Mutations in a minibinder against a rhodanese domain-containing protein

The target is a rhodanese domain-containing protein from Actinomycetota.

Target sequence: MAVGTNRRTLEELLDAARARIKQLEPAQAFAEAERGAVLIDIRSDFDRERDGIIPGSLHIPRTVLEWRLDPESSWRNPHVGGLDEQILLLCDHGFSSSFAAANLIDLGFARAGDIVGGFAAWQAAGLPTSPSPRYRRQPGEPAGMRPADP

Starting binder sequence: MEDDAYIEELKQLAEEVKAGKGDLEELIDLFSFLIQNGPPSYDAEAIKLVFSVGFLTEEEVSEYKKAKDNGKSYYRWQRRIVLRLYYRYQKKR

Computed backbone of the complex, before any changes:
């Protein structure tokens, strides 16, 4: 009879995103990083300074992620290879990273995924972390696209 | 240039670590920054310095030599070595 509303709950949206990506437990993500996977930290600078980082990860905030990864973008981060790269996103708790990874699938990164439980779970698993870098430049960021350090 | 200053700082840290006085974590932090953000021309010297304090293996140096001329392999090497060094440091304490 009636076509119902297509309202979906947050849980339904999250389940749909996760059905399109590969989710790895922290230890699995660590093993894949050792095999060459690109770990991308989409957290804010605030979270990174507060809690630390995963060494070797790239920092690309969620707000600019697609601009840094789309192969046709003039803002592209050159440290991310082609569409065949395995990209594993992390956020604080492993929720927003699932939505972001689904967007990367749409951009053509067929191996995009995220880390279950995010940075918090990685840290709880005793895997390597380090303080946020004292030095200003992030890998692959063009000079002058960040606030200059006086 | 500022990158020259970082290489000189890395030399200083390496000498201090060899002498038992240095901060190994600070050495790893600066090395990691230089490898990921500095000009590739500094890589060979940076690698020699960290190798000389015993914190890189001959295999890891060989991996660099194989990777340095291919952009995808080079960036992969950077990420992997940085992760390994902090893992190795964490295991030592």
């Amino acid at each position: 009879m009636a076509v119902g509303t297509n309202r979906r709950t947050l849980e339904e949206l999250l389940d749909a995103a996760r059905a399109r990506i590969k989710q790895l437990e922290p230890a699995q993500a660590f093993a894949e990083a050792e095999r060459g996977a690109v770990l991308i930290d989409i957290r804010s600078d605030f979270d990174r300074e507060r809690d630390g980082i995963i060494p070797g990860s790239l920092h690309i905030p969620r707000t600019v992620l697609e601009w840094r990864l789309d192969p046709e973008s003039s803002w592209r981060n050159p440290h991310v290879g082609g569409l065949d790269e395995q990209i594993l996103l992390l956020c604080d708790h492993g929720f927003s990273s699932s939505f972001a990874a689904a967007n990367l699938i749409d951009l053509g990164f067929a191996r995009a995924g995220d880390i279950v439980g995010g940075f918090a779970a990685w840290q709880a698993a005793g895997l390597p972390t380090s303080p946020s870098p004292r030095y200003r430049r992030q890998p692959g960021e063009p000079a002058g696209m960040r606030p200059a350090d006086p | 240039m500022e990158d020259d200053a970082y290489i000189e700082e890395l030399k200083q840290l390496a000498e201090e670590v060899k002498a038992g006085k240095g901060d190994l974590e600070e050495l790893i932090d600066l090395f990691s920054f230089l490898i990921q953000n500095g000009p590739p021309s500094y890589d060979a010297e940076a690698i020699k310095l960290v190798f000389s304090v015993g914190f890189l293996t001959e295999e890891e140096v060989s991996e660099y030599k194989k990777a340095k001329d291919n952009g995808k392999s080079y960036y992969r090497w950077q990420r992997r070595i940085v992760l390994r060094l902090y893992y190795r440091y964490q295991k030592k304490r």

All structures and binding effects described here are computed predictions, not measurements.

Step 1. L30->F and Q36->K alter binder helix 2, where L30 rests against target Y135 and Q36 against target P139. The pair is predicted to weaken affinity. F30 has no stable contact, K36 only grazes target S57 and R146, and binder Y6 and N37 also lose their partners. Reduced coverage of the target's Y135–P139 loop probably outweighs a new salt bridge from binder K72 to target E85.

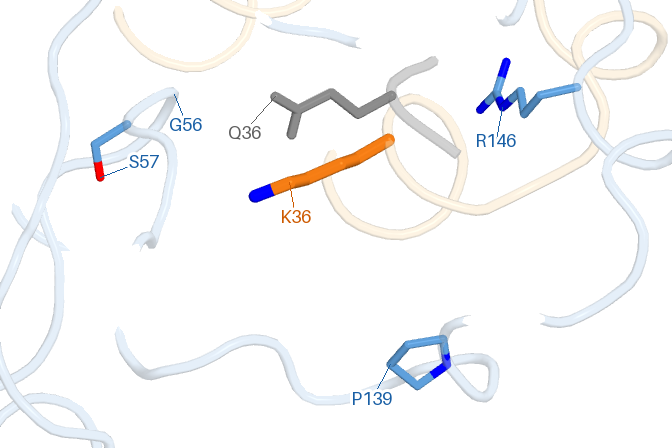
Q36->K near target G56, S57, P139 and R146, with the old side chain gray, the new one orange and target residues blue, as in all close-ups. Throughout, dashed lines are the polar contacts of just the one model drawn; the text follows the consensus of the predictions, so the two can differ.

Step 2. F33->D replaces a helix 2 ring lying against target Y135, and V82->W enlarges a helix 5 residue touching target P55 and G56. Together they likely make a much looser binder. W82 additionally reaches target I53 and P133, but D33 loses Y135. Putting a charge beside that aromatic ring may be costly, though the bulky tryptophan could also be responsible.

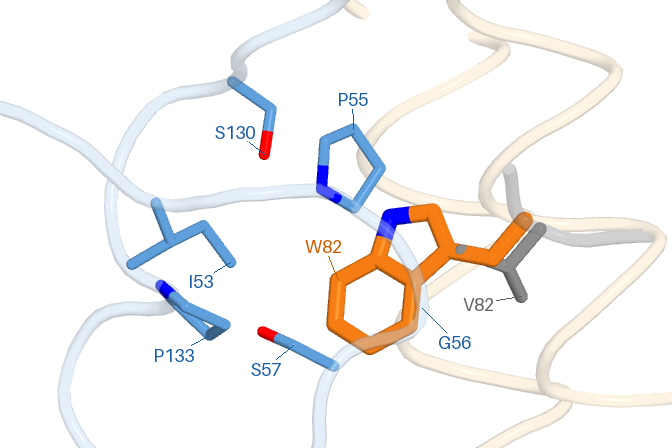
V82->W with target I53, P55, G56 and P133.

Step 3. Y75->R removes a helix 5 ring that meets target P78 and H79. The change seems to do nothing to predicted binding. R75 retains only H79, perhaps because its long chain and flat end partly substitute for the ring.

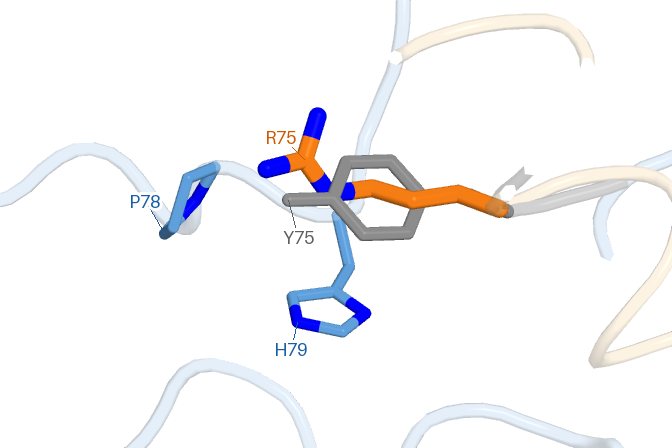
Y75->R beside target P78 and H79.

Step 4. V82->L and L83->N alter neighbors in helix 5. V82 touches target P55 and G56, while L83 sits among target F30, P55 and P128. Predicted affinity falls sharply. No reliable binding arrangement emerges, so new contacts cannot be assigned. A polar amide plausibly suits this hydrophobic patch poorly, but the two effects are not separated.

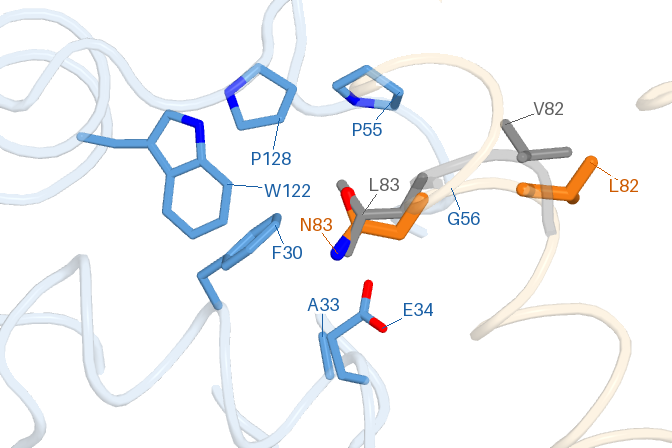
V82->L and L83->N with target F30, P55, G56 and P128.

Step 5. N37->L replaces a helix 2 residue lying against target R137. The binder is likely neither tighter nor looser than the running best. L37 meets target P139 instead, and binder L30 loses target Y135, so gains and losses may cancel.

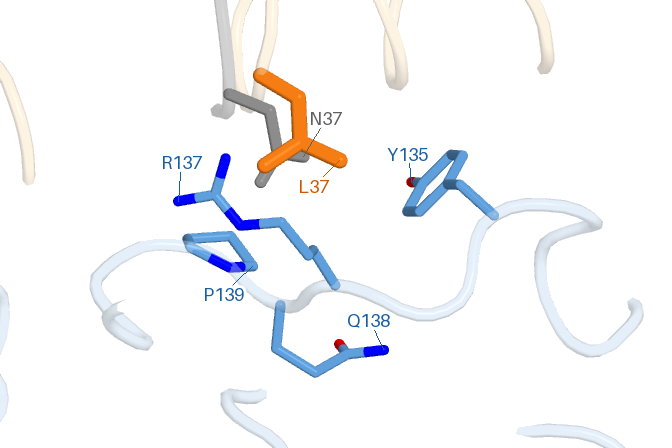
N37->L near target Y135, R137 and P139.

Step 6. Y86->M replaces a helix 5 ring that contacts target P55 and S130. The change seems to help predicted binding, and this design becomes the running best. M86 lies against target P55 and P128, where a flexible, nonpolar chain may fit the proline rings better. Binder D29 and Q36 gain hydrogen bonds to target S130 and the G56 backbone, respectively, although binder N37 and R79 give up contacts.

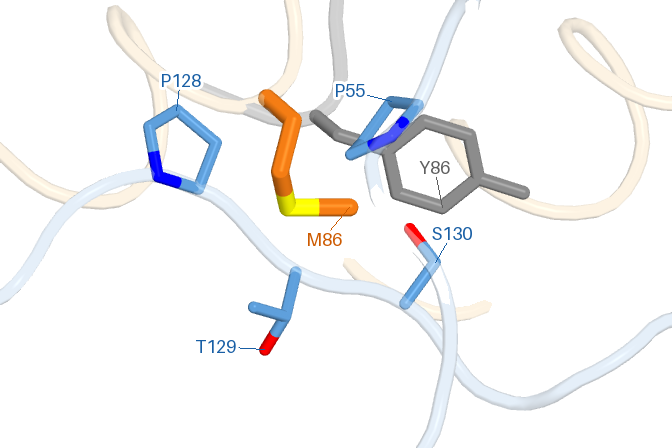
Y86->M with target P55, P128 and S130.

Step 7. K72->Y and R79->L both fall in helix 5. K72 brushes target D84 and E85, whereas R79 hydrogen-bonds to the target G36 backbone and leans on target V38. The pair is predicted to weaken affinity greatly. The binder repositions, with Y72 making no lasting contact and L79 meeting only target G56. Leucine cannot replace arginine's hydrogen bond, which may explain part of the loss.

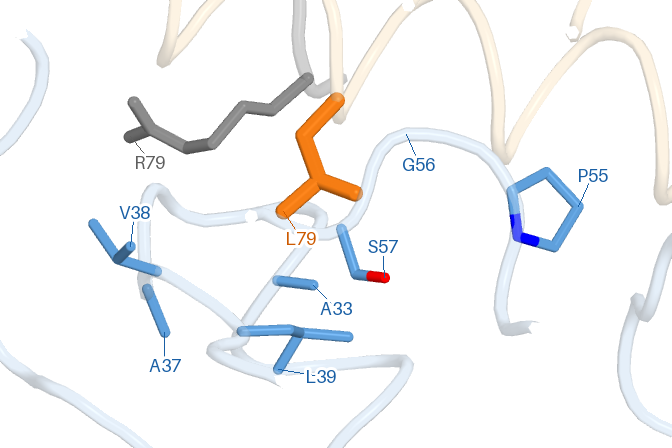
R79->L near target V38, P55 and G56.

Step 8. D3->L in helix 1 and G71->Q in helix 5 change residues with no consistent target contact. They likely make the binder neither tighter nor looser. L3 remains unengaged and Q71 only skims target P78, suggesting that both are too peripheral to add much.

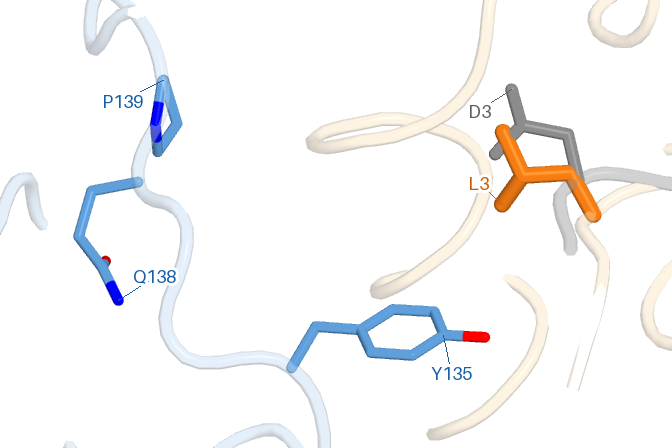
D3->L with target Y135, Q138 and P139.

Step 9. V82->S replaces the small hydrophobic residue against target P55 and G56. The change seems to make no difference to predicted binding. S82 touches both only lightly, while binder R79 gains contacts with target L58 and H79. Close packing at binder position 82 appears dispensable.

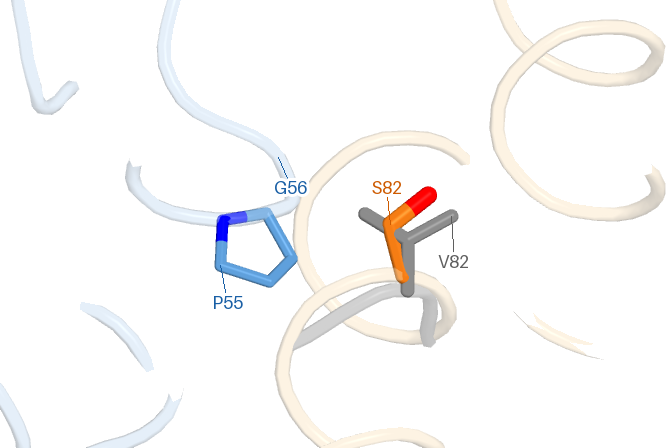
V82->S beside target P55 and G56.

Step 10. F33->Y adds a hydroxyl to the ring against target P133 and Y135, and R79->M removes the arginine that engages target G36 and V38. The pair weakens predicted affinity. The binder shifts, and Y33 keeps only slight contact with P133. M79 touches target V38, G56 and S57 but, like leucine, cannot hydrogen-bond to G36 through its side chain. Either loss may matter, and new salt bridges to target E34 and E85 evidently do not compensate.

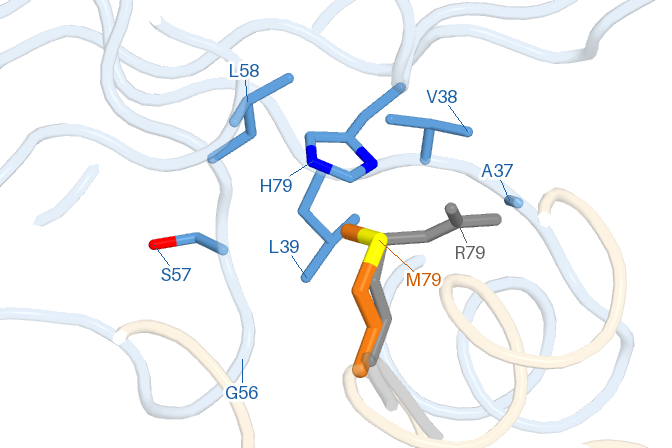
R79->M with target V38, G56 and S57.

Step 11. F33->L replaces the same ring against target P133 and Y135. R80->V shortens a helix 5 residue that touches target E34 and G36 and hydrogen-bonds to the E34 backbone. Together they likely make a tighter binder, and both are carried forward. L33 retains Y135, V80 grazes target A33, E34 and G36, and binder R79 gains target L58. Smaller nonpolar side chains may let the helices settle better, but neither mutation can be credited alone.

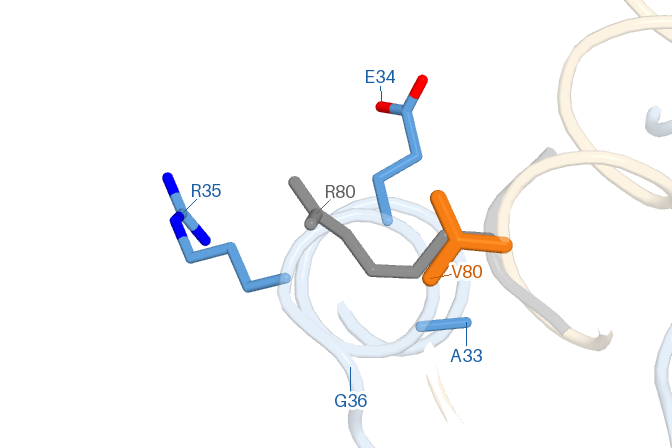
R80->V near target A33, E34 and G36.

Step 12. E2->N near the binder's N-terminus and I35->V in helix 2 change residues that have no regular contact with the target. The pair seems to hurt predicted binding severely. Neither new residue engages the target, so the contacts do not explain this result.

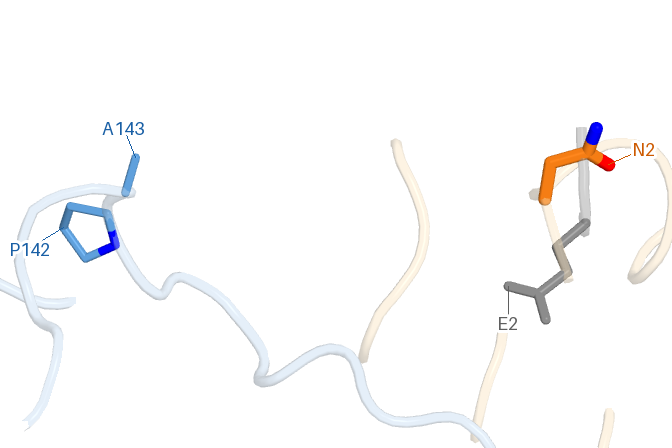
E2->N with target P142 and A143.

Step 13. Y75->K replaces the ring against target P78 and H79. It is predicted to weaken affinity. K75 touches H79 and hydrogen-bonds to the P78 backbone, but the binder moves, costing R76 its hydrogen bond to target R35 and R79 its contact with target L58. Since arginine is tolerated here, the problem may be lysine's lack of a flat group rather than its charge.

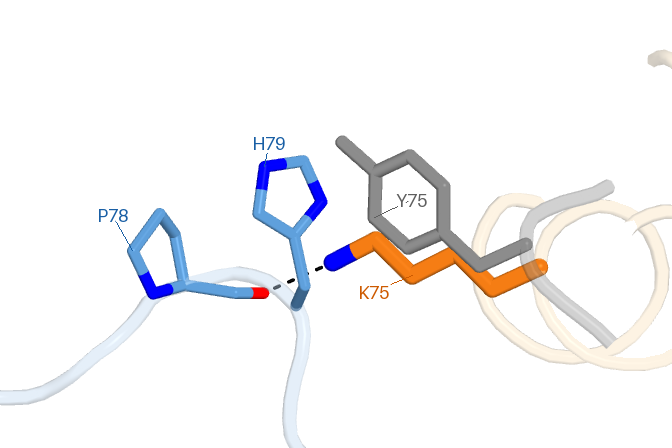
Y75->K beside target P78 and H79.

Step 14. R76->T shortens a helix 5 residue that hydrogen-bonds to the target R35 backbone and touches target G36. L83->F enlarges the residue nestled among target F30, A33, P55 and P128. The result is likely a far looser binder. T76 scarcely reaches its partners, while F83 gains target L39, I54 and G56 but leaves P128. The binder is displaced, and its R79 and M86 lose packing. The ring may be too large, though the missing hydrogen bond could also contribute.

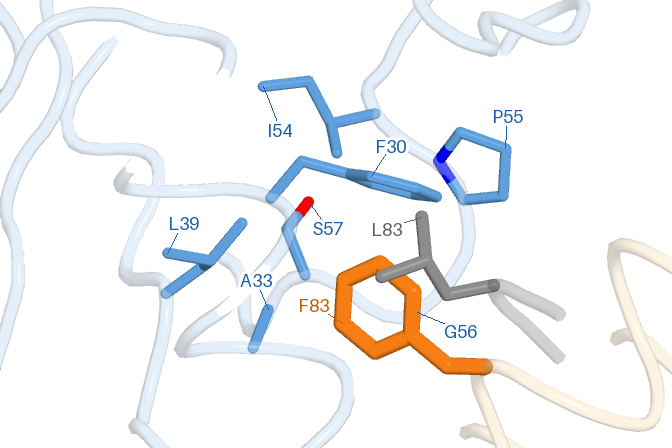
L83->F with target F30, A33, L39, I54, P55 and G56.

Step 15. Q36->R replaces a residue that touches target G56 and hydrogen-bonds to its backbone, and Y75->A removes the ring against target P78 and H79. The pair seems to hurt predicted binding. R36 keeps G56 and adds target P139 and a hydrogen bond to the target S57 backbone, but A75 loses both partners. The missing ring is a plausible cause, as is a positive charge near target R146.

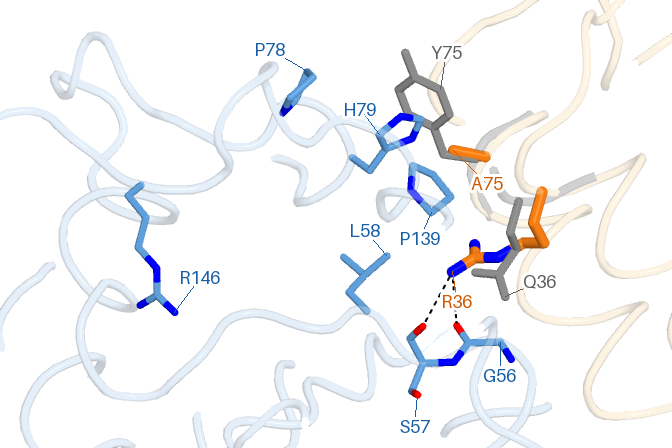
Q36->R and Y75->A with target G56, S57, P78, H79, P139 and R146.

Step 16. Q36->M replaces the same glutamine against target G56, and G38->L adds a side chain at a previously unengaged position in the loop after helix 2. The pair improves predicted affinity and enters the running best. M36 gives up the hydrogen bond but spans target G56 and P139, while L38 lies against target Y135. Added hydrophobic coverage is the likely reason, although each mutation's share is unknown.

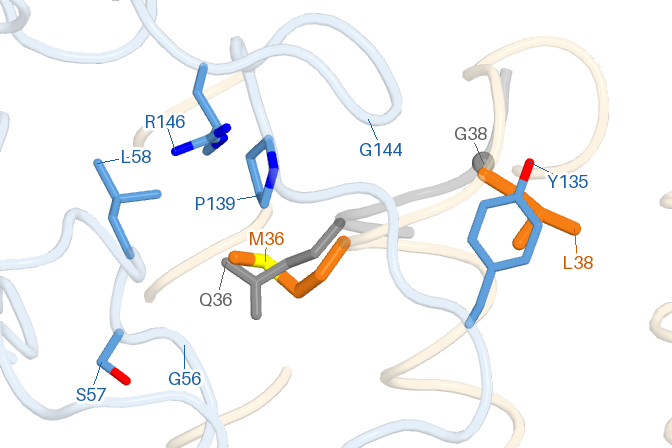
Q36->M and G38->L with target G56, Y135 and P139.

Step 17. K72->Q replaces a helix 5 lysine that has no persistent target contact in the running best. The binder is likely neither tighter nor looser. Q72 hydrogen-bonds to the target P78 backbone, but such a bond at the interface edge may merely replace one to water. The mutation is not retained.

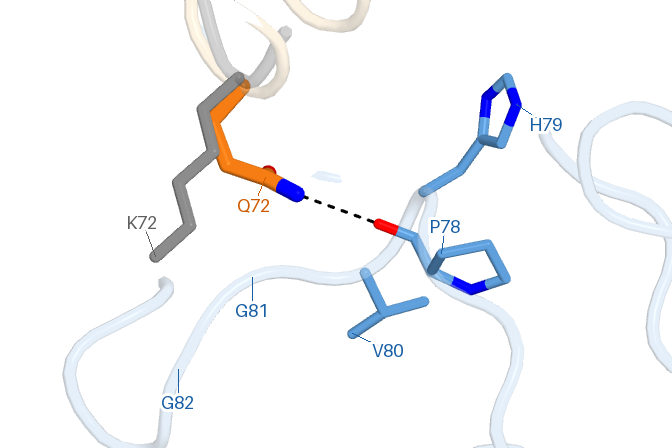
K72->Q near target P78 and H79.

The best design overall is that of step 16, carrying F33->L, Q36->M, G38->L, R80->V and Y86->M. It is predicted to bind far better than the starting design, and its interface is modelled with confidence.

Final binder sequence: MEDDAYIEELKQLAEEVKAGKGDLEELIDLFSLLIMNLPPSYDAEAIKLVFSVGFLTEEEVSEYKKAKDNGKSYYRWQRVIVLRLMYRYQKKR

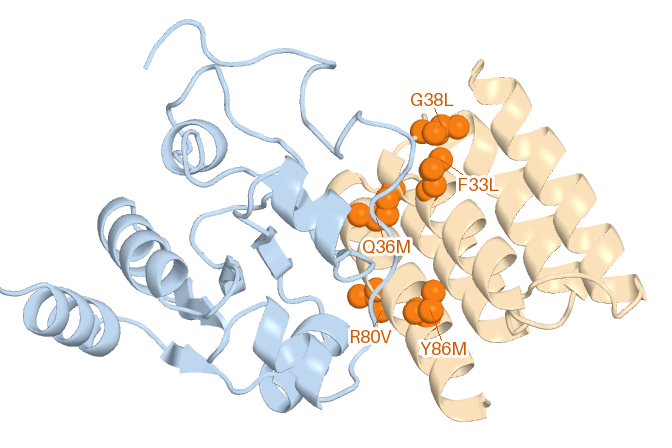
The final complex, with the target pale blue, the binder pale orange and side chains that differ from the start as orange spheres.

The predictions favor hydrophobic coverage of two target surfaces. On the patch formed by target F30, A33, P55 and P128, they favor leucine at binder position 83 and methionine at 86, with binder Y87 and Q90 alongside. Around target G56, P133, Y135 and P139, they favor nonpolar, aliphatic side chains at binder positions 33, 36 and 38. Binder Y6 also rests on Y135, while binder D3, E9, D29 and N37 supply polar contacts along the same target loop.

The predictions also favor keeping binder R79, which hydrogen-bonds to the target G36 backbone while lying against target V38, G56 and L58. Binder position 75 suits tyrosine or arginine against target H79, position 80 accepts valine, and position 82 accepts valine or serine.

The clearest single mutation to avoid is Y75->K. Other warnings come from paired mutations and are less certain: aspartate or tyrosine at binder position 33, a positive charge at 36, alanine at 75, loss of arginine at 76 or 79, larger residues at 82, and asparagine or phenylalanine at 83. Extra polar contacts at the edge offer little predicted benefit, and residues that do not touch the target cannot be assumed safe to change.